Q: The target is the double-strand break reduction protein from Escherichia coli.

Target sequence: MYKITATIEKEGGTPTNWTRYSKSKLTKSECEKMLSGKKEAGVSREQKVKLINFNCEKLQSSRIALYSN

Starting binder: SREERKIRIKQKINQLETNFDNKFQQFVQKYDSQADQIQQKNGGSQADLQKLKKKYIKEAEKLYDEGEKVSDKKDKLVEKLQ

Structure prediction before any mutation:
Amino acid sequence: MYKITATIEKEGGTPTNWTRYSKSKLTKSECEKMLSGKKEAGVSREQKVKLINFNCEKLQSSRIALYSN
Amino acid sequence: SREERKIRIKQKINQLETNFDNKFQQFVQKYDSQADQIQQKNGGSQADLQKLKKKYIKEAEKLYDEGEKVSDKKDKLVEKLQ
């Protein structure tokens, strides 16, 4: 499992911290597309999202990985 | 008020993240401790380590599903802030 962290930046919006837990490794671009496709009331066009300080970290037992074949 | 609602939403987002992070960290620490115990006994048994790994994978899948559900809930709350 992966823990994804970034700051969401939208035109005219306040930067917002964002964290997601994902079974799949996701790229910055994939996350930007996913967040940009969300609806916003009163807007007829897609608002683009930019992610700042994007990080995708794999979460797992370090000892099982170290000791196991 | 609108500002009070945004503060409560941010608090809920932080609560959901902290609760899941702690739960997953405790899960990993449990299995790391068990792996260390197997490794220290008679130089470690690969058969026992593989059994532990299979159990870890099964239990981890439940937490993976929970993590995605928590993330879906958090994303809906983040939308309310925007």
């Amino acid at each position: 499992m992966y823990k994804i962290t970034a700051t969401i930046e939208k035109e005219g919006g306040t930067p917002t911290n964002w964290t997601r837990y994902s079974k799949s490794k996701l790229t910055k671009s994939e996350c930007e597309k996913m967040l940009s496709g969300k609806k916003e009331a009163g807007v007829s066009r897609e608002q683009k999202v930019k992610l700042i300080n994007f990080n995708c970290e794999k979460l797992q037992s370090s000892r099982i990985a170290l000791y196991s074949n | 008020s609108r500002e009070e609602r945004k503060i409560r939403i941010k608090q809920k987002i932080n609560q959901l993240e902290t609760n899941f992070d702690n739960k997953f960290q405790q899960f990993v620490q449990k299995y790391d401790s068990q792996a260390d115990q197997i490794q220290q006994k008679n130089g470690g048994s690969q058969a026992d380590l593989q059994k532990l790994k299979k159990k870890y994978i099964k239990e981890a899948e439940k937490l993976y599903d929970e993590g995605e559900k928590v993330s879906d809930k958090k994303d809906k709350l983040v939308e309310k802030l925007q």

A: All structures and binding changes here are computed predictions, not experimental observations.

Q: The first variant combines E17G, Y64F and S71M. What do the original residues touch?

A: The binder's Glu17, in helix 1, forms a salt bridge with target Lys3 and hydrogen bonds with Thr19 and Tyr21. In helix 2, Tyr64 rests against target Met1 and Lys23, while Ser71 meets target Arg20 and Tyr21. The variant comes out behind the starting design in the prediction. Phe64 reaches more of the target and Met71 keeps the same neighbours, but Gly17 holds no lasting contact. That loss may contribute, though no mutation is isolated. The start remains the reference, the best design so far.

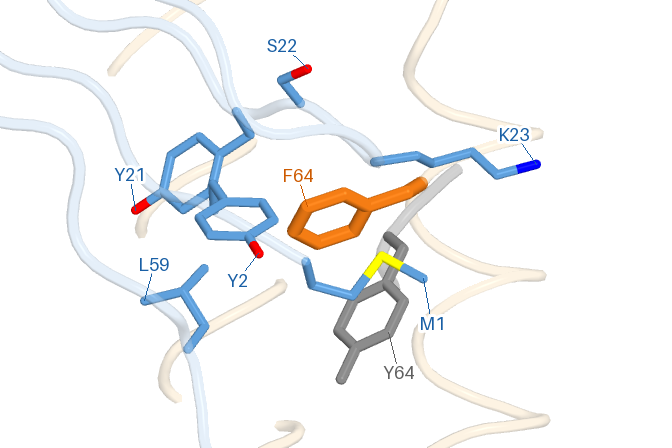
Y64F, with the old side chain gray, the new one orange, and target residues including Met1, Tyr21 and Lys23 blue. Dashes in these pictures mark polar contacts in a single prediction; a bond that most other predictions lack is treated as absent in the text.

Q: What about L49W alone?

A: Leu49, in helix 2, touches target Tyr67. The mutation is predicted to strengthen binding, and this variant becomes the reference. Trp49 spans both Ile64 and Tyr67 of the target, so better coverage of that hydrophobic patch is the likely benefit.

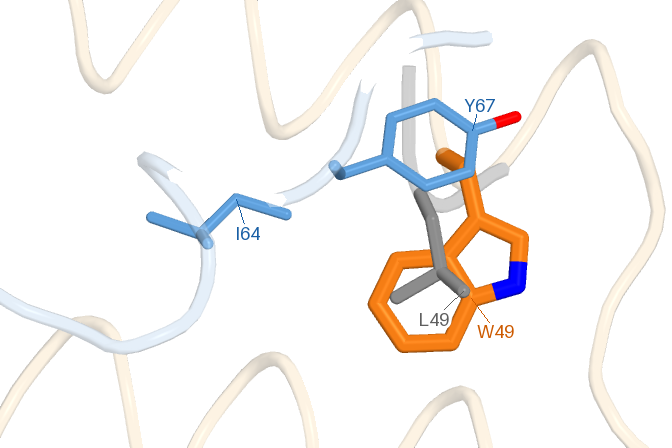
L49W beside target Ile64 and Tyr67, with the old binder overlaid on the new pose.

Q: How does R5F fare?

A: Arg5, early in helix 1, has no stable target contact. The predicted effect is neutral, so the reference stays. Phenylalanine finds no partner either, probably because it lies too far from the target.

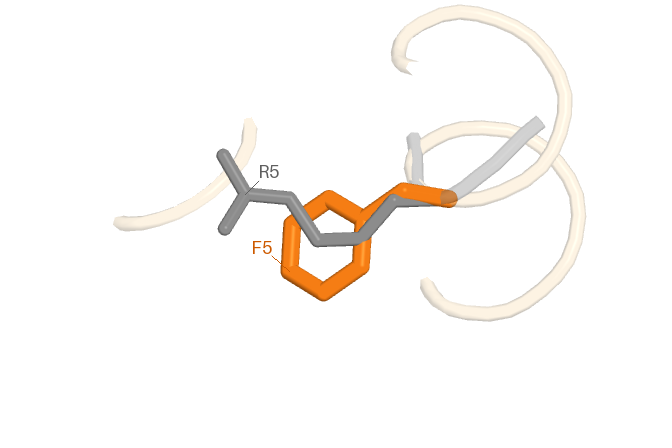
R5F, with no target residue near enough to draw.

Q: And F20I?

A: Phe20, in helix 1, lies against target Tyr21. The predicted effect is strongly negative, and the mutation is dropped. Ile20 still touches that tyrosine, but the binder's Glu17 loses interactions with target Lys3, Thr19 and Tyr21. A flat aromatic ring may seat the helix against this strand better than a shorter, branched side chain.

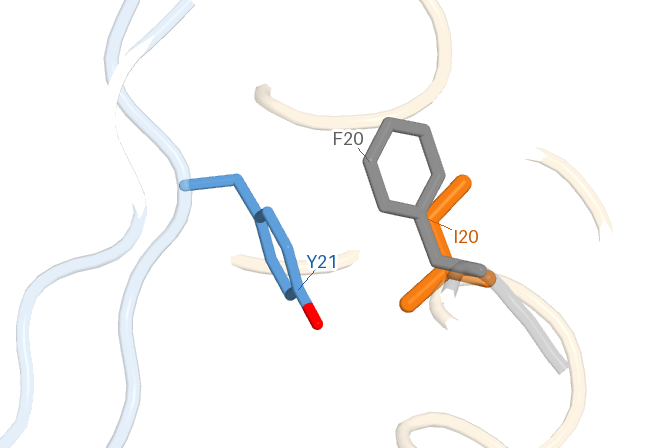
F20I beside target Tyr21.

Q: What happens with D32W, Y64W and S71E?

A: Asp32, in helix 1, hydrogen-bonds to target Ser62 and the Arg63 backbone. The binder's Tyr64 touches target Met1 and Lys23, and its Ser71 meets target Arg20 and Tyr21. This variant falls far behind in the prediction and is set aside. Its placement on the target is too uncertain to assign new contacts. Two bulky tryptophans might crowd the interface, but that is conjecture.

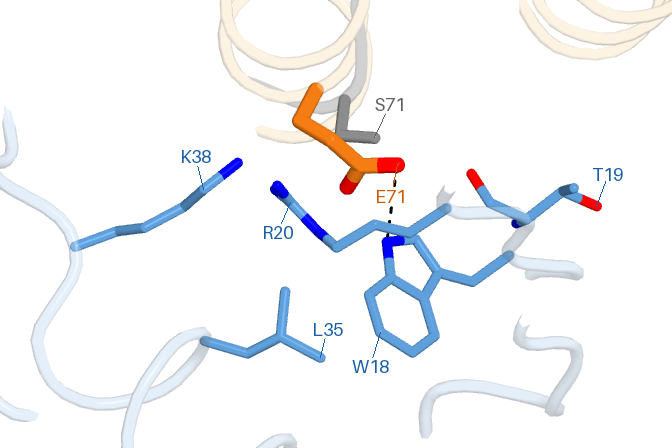
S71E near target Trp18, Thr19 and Arg20, with the old binder overlaid on the new pose.

Q: What does K53M do?

A: Lys53, in helix 2, hydrogen-bonds to the target backbone at Ile64, Ala65 and Tyr67. Predicted binding is about unchanged, and lysine stays. Methionine cannot donate those bonds but lies along target Ile64, Tyr67 and Ser68, which may compensate.

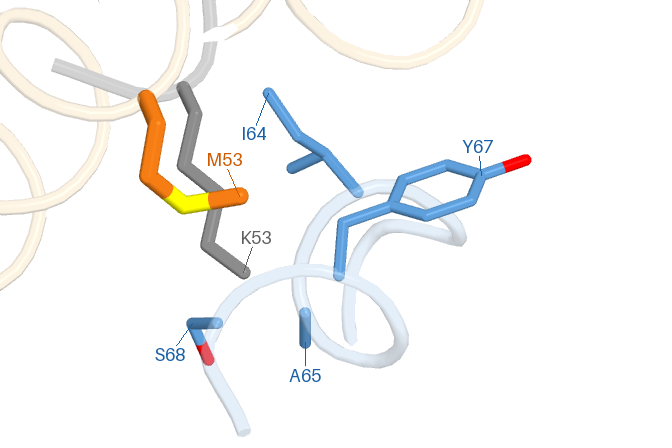
K53M among target Ile64, Ala65, Tyr67 and Ser68.

Q: How about E17H, Y64M and G67A?

A: The binder's Glu17 engages target Lys3, Thr19 and Tyr21, and its Tyr64 meets target Met1 and Lys23. Gly67, in helix 2, only grazes target Tyr21. The combination is expected to hurt greatly and is not kept. His17 replaces the salt bridge with hydrogen bonding, Met64 loses target Met1, and Ala67 presses against target Tyr21. The binder's neighbouring Glu68 also lets go of target Lys23, suggesting a disturbed local fit, though the responsible mutation is unclear.

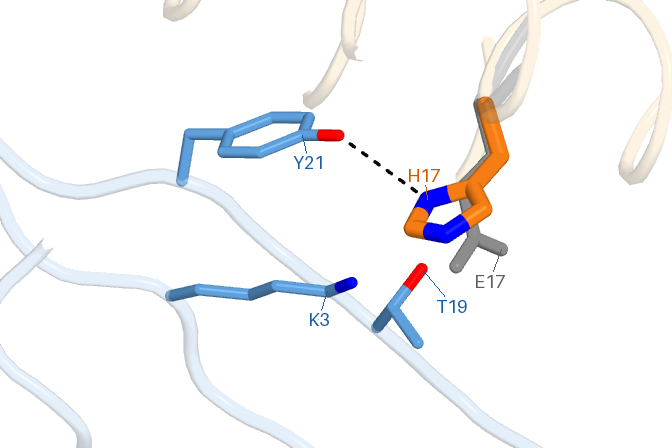
E17H near target Lys3, Thr19 and Tyr21.

Q: And V28N, Y64M and K74H?

A: Val28, in helix 1, touches target Ser61 and Ser62. In helix 2, Tyr64 covers target Met1 and Lys23, and Lys74 bonds to the target's Thr19 backbone. Together the mutations are predicted to weaken binding, so the reference stands. Asn28 bonds to the target's Ser61 backbone, while Met64 and His74 retain the old partners. The cost may be indirect: binder Asp32 loses target Ser62, and binder Trp49 loses target Ile64.

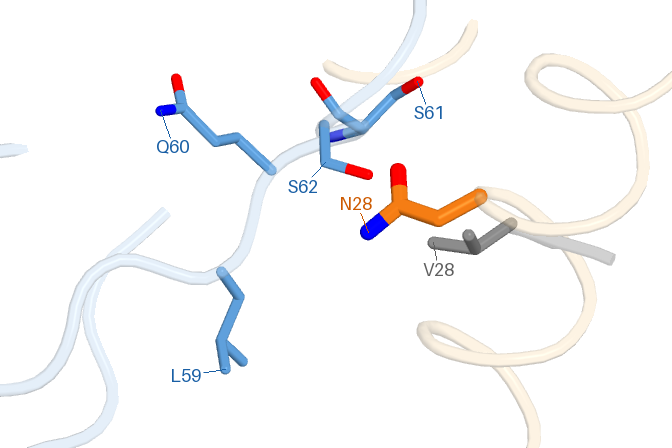
V28N beside target Leu59, Gln60, Ser61 and Ser62.

Q: What comes of R2L, F24Y and A35V?

A: All sit in helix 1. Arg2 has no lasting partner, Phe24 touches target Met1 and Leu59, and Ala35 scarcely reaches target Arg63. The variant comes out ahead in the prediction and becomes the reference. Leu2 remains unengaged, Tyr24 adds a hydrogen bond to the target's Gln60 backbone, and Val35 meets target Ile64. Binder Asp32 also gains a salt bridge with target Arg63. Either the polar additions or the extra hydrophobic contact could account for the gain.

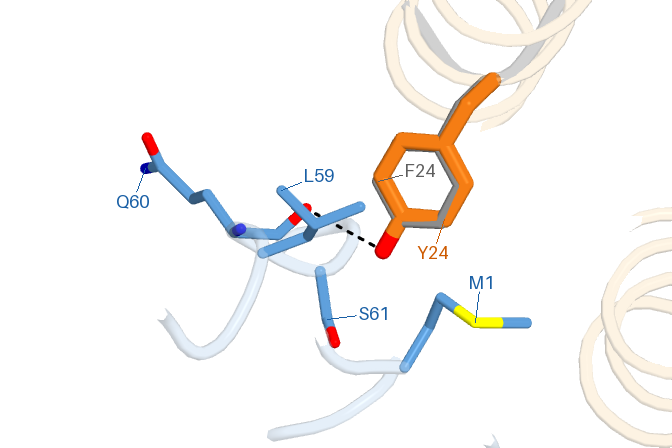
F24Y near target Met1, Leu59 and Gln60.

Q: What if Y24F reverses one of those mutations?

A: Tyr24 touches target Met1 and Leu59 and bonds to the Gln60 backbone. The two designs come out level in the prediction, so tyrosine stays. Phe24 keeps the ring contacts without the hydrogen bond. The hydroxyl therefore seems dispensable, which points to A35V for the earlier gain, although it is not separated from R2L.

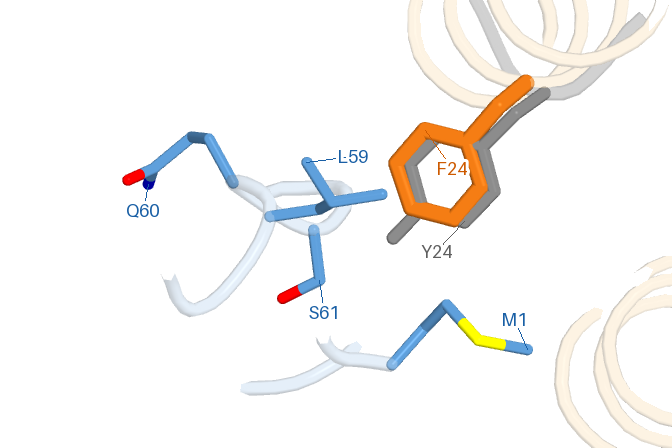
Y24F near target Met1, Leu59 and Gln60.

Q: How do W49L, Y64E and K74M fare?

A: In helix 2, Trp49 covers target Ile64 and Tyr67, Tyr64 touches target Met1 and Lys23, and Lys74 bonds to the target's Thr19 backbone. The predicted effect is slightly positive, making this the reference. Leu49 now reaches both of tryptophan's partners, so the large ring appears unnecessary here. Glu64 keeps the same neighbours and puts negative charge near target Lys23, though without a salt bridge. Met74 trades the hydrogen bond for packing against target Thr19 and Tyr21. Any of these might contribute.

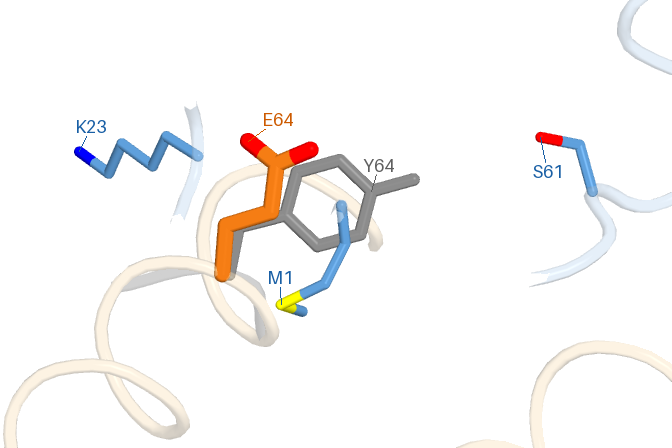
Y64E near target Met1, Lys23 and Ser61.

Q: What about Q25K, Q39M and K76A?

A: Gln39, in helix 1, hydrogen-bonds to target Tyr67, while the binder's Gln25 and Lys76 have no regular partners. The set is expected neither to help nor to hurt, and is not adopted. Met39 only brushes the tyrosine and the other two remain unengaged, suggesting that the bond matters little.

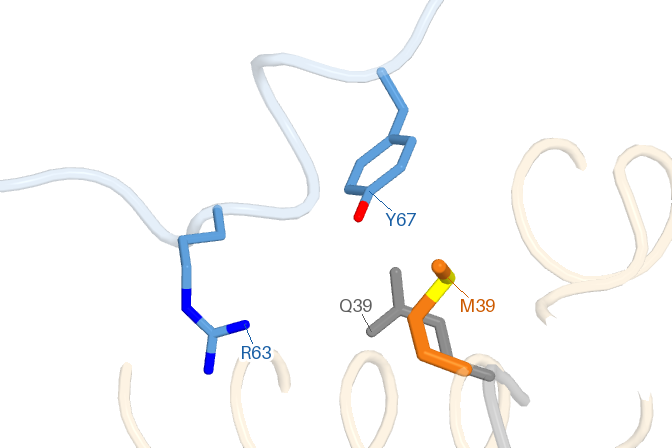
Q39M near target Arg63 and Tyr67.

Q: And F27L, Q40I and K53A?

A: Phe27 and Gln40, in helix 1, make no persistent target contact. The binder's Lys53 lies along target Ile64, Ala65 and Tyr67, bonding to the last one's backbone. Predicted binding holds steady, as does the reference. Leu27 and Ile40 gain no partners, while Ala53 touches target Ile64, Tyr67 and Ser68. A small side chain apparently suffices there.

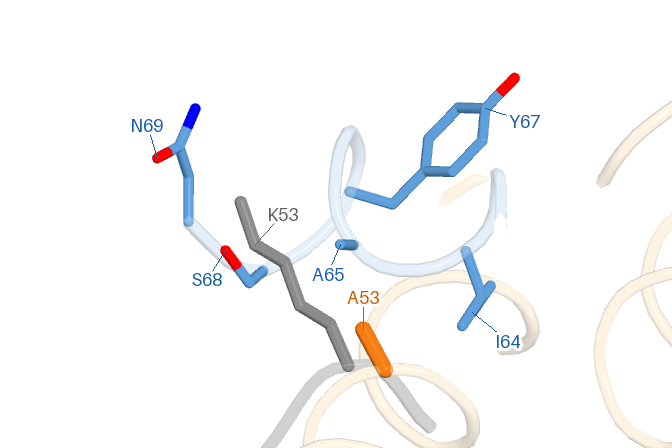
K53A beside target Ile64, Ala65, Tyr67 and Ser68.

Q: What do E17H, D32T and D72Q do?

A: Each replaces a binder acid in a salt bridge: Glu17 with target Lys3, Asp32 with target Arg63, and Asp72, in helix 2, with target Arg20. The predicted effect is negligible, and the reference stays. His17 still contacts target Thr19 and Tyr21, Thr32 bonds to target Ser62, and Gln72 hardly reaches target Arg20. Those salt bridges may add little net stability, since charged groups also interact well with water. His17 alone thus seems unlikely to explain the large drop alongside Y64M and G67A.

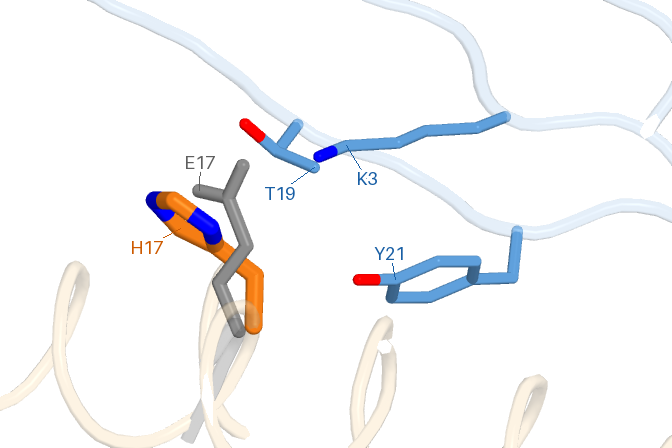
E17H beside target Lys3, Thr19 and Tyr21.

Q: How about K10R, Q29N and K53A?

A: The binder's Lys10 and Gln29, in helix 1, lack stable partners, and its Lys53 runs along target Ile64, Ala65 and Tyr67. This variant roughly ties with the reference in the prediction and is not carried forward. Arg10 and Asn29 stay unengaged, and Ala53 again meets target Ile64, Tyr67 and Ser68, supporting the idea that this position is tolerant.

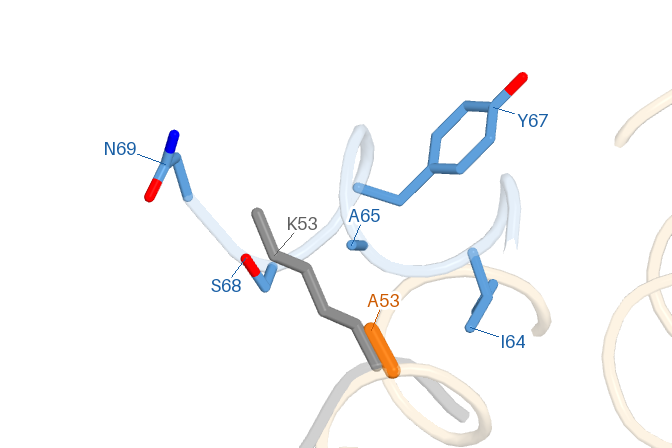
K53A near target Ile64, Tyr67, Ser68 and Asn69.

Q: Which design is best overall?

A: The one carrying R2L, F24Y, A35V, Y64E and K74M, with position 49 back to leucine. It comes out far ahead of the start in the prediction, with a confidently modelled interface.

Final binder: SLEERKIRIKQKINQLETNFDNKYQQFVQKYDSQVDQIQQKNGGSQADLQKLKKKYIKEAEKLEDEGEKVSDKMDKLVEKLQ

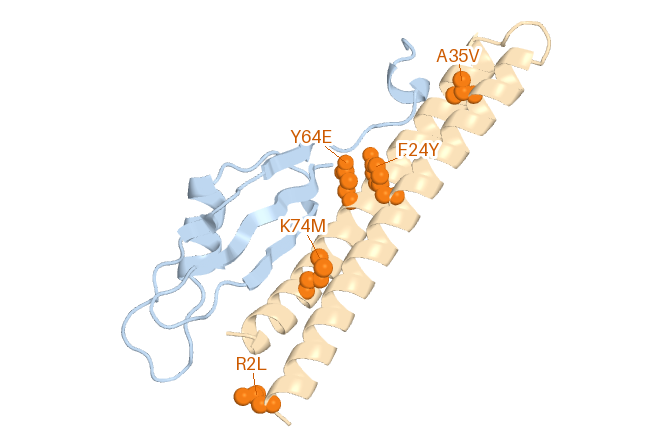
The final complex, with the target pale blue, the binder pale orange, and side chains that differ from the start as orange spheres.

Q: What does this target want from a binder?

A: The predictions favor hydrophobic cover for target Ile64 and Tyr67, supplied by binder Val35 and leucine or tryptophan at 49. They also favor an aromatic ring at binder position 20 against target Tyr21, and accept phenylalanine or tyrosine at 24 against target Met1 and Leu59. Binder Glu64 near target Lys23 and binder Met74 over target Thr19 and Tyr21 have modest support, and only in combination.

Binder acids at 17, 21, 32, 36, 65, 72 and 75 complement target Lys3, Arg63, Lys23 and Arg20, although 17, 32 and 72 accept polar replacements together. Changes at binder position 53 or away from the interface appear to offer little. The clearest thing to avoid is isoleucine at 20. Combinations that include glycine at 17, asparagine at 28, tryptophan at 32 or alanine at 67 are also disfavored, but each also puts a different hydrophobic residue at binder position 64, so individual blame remains uncertain.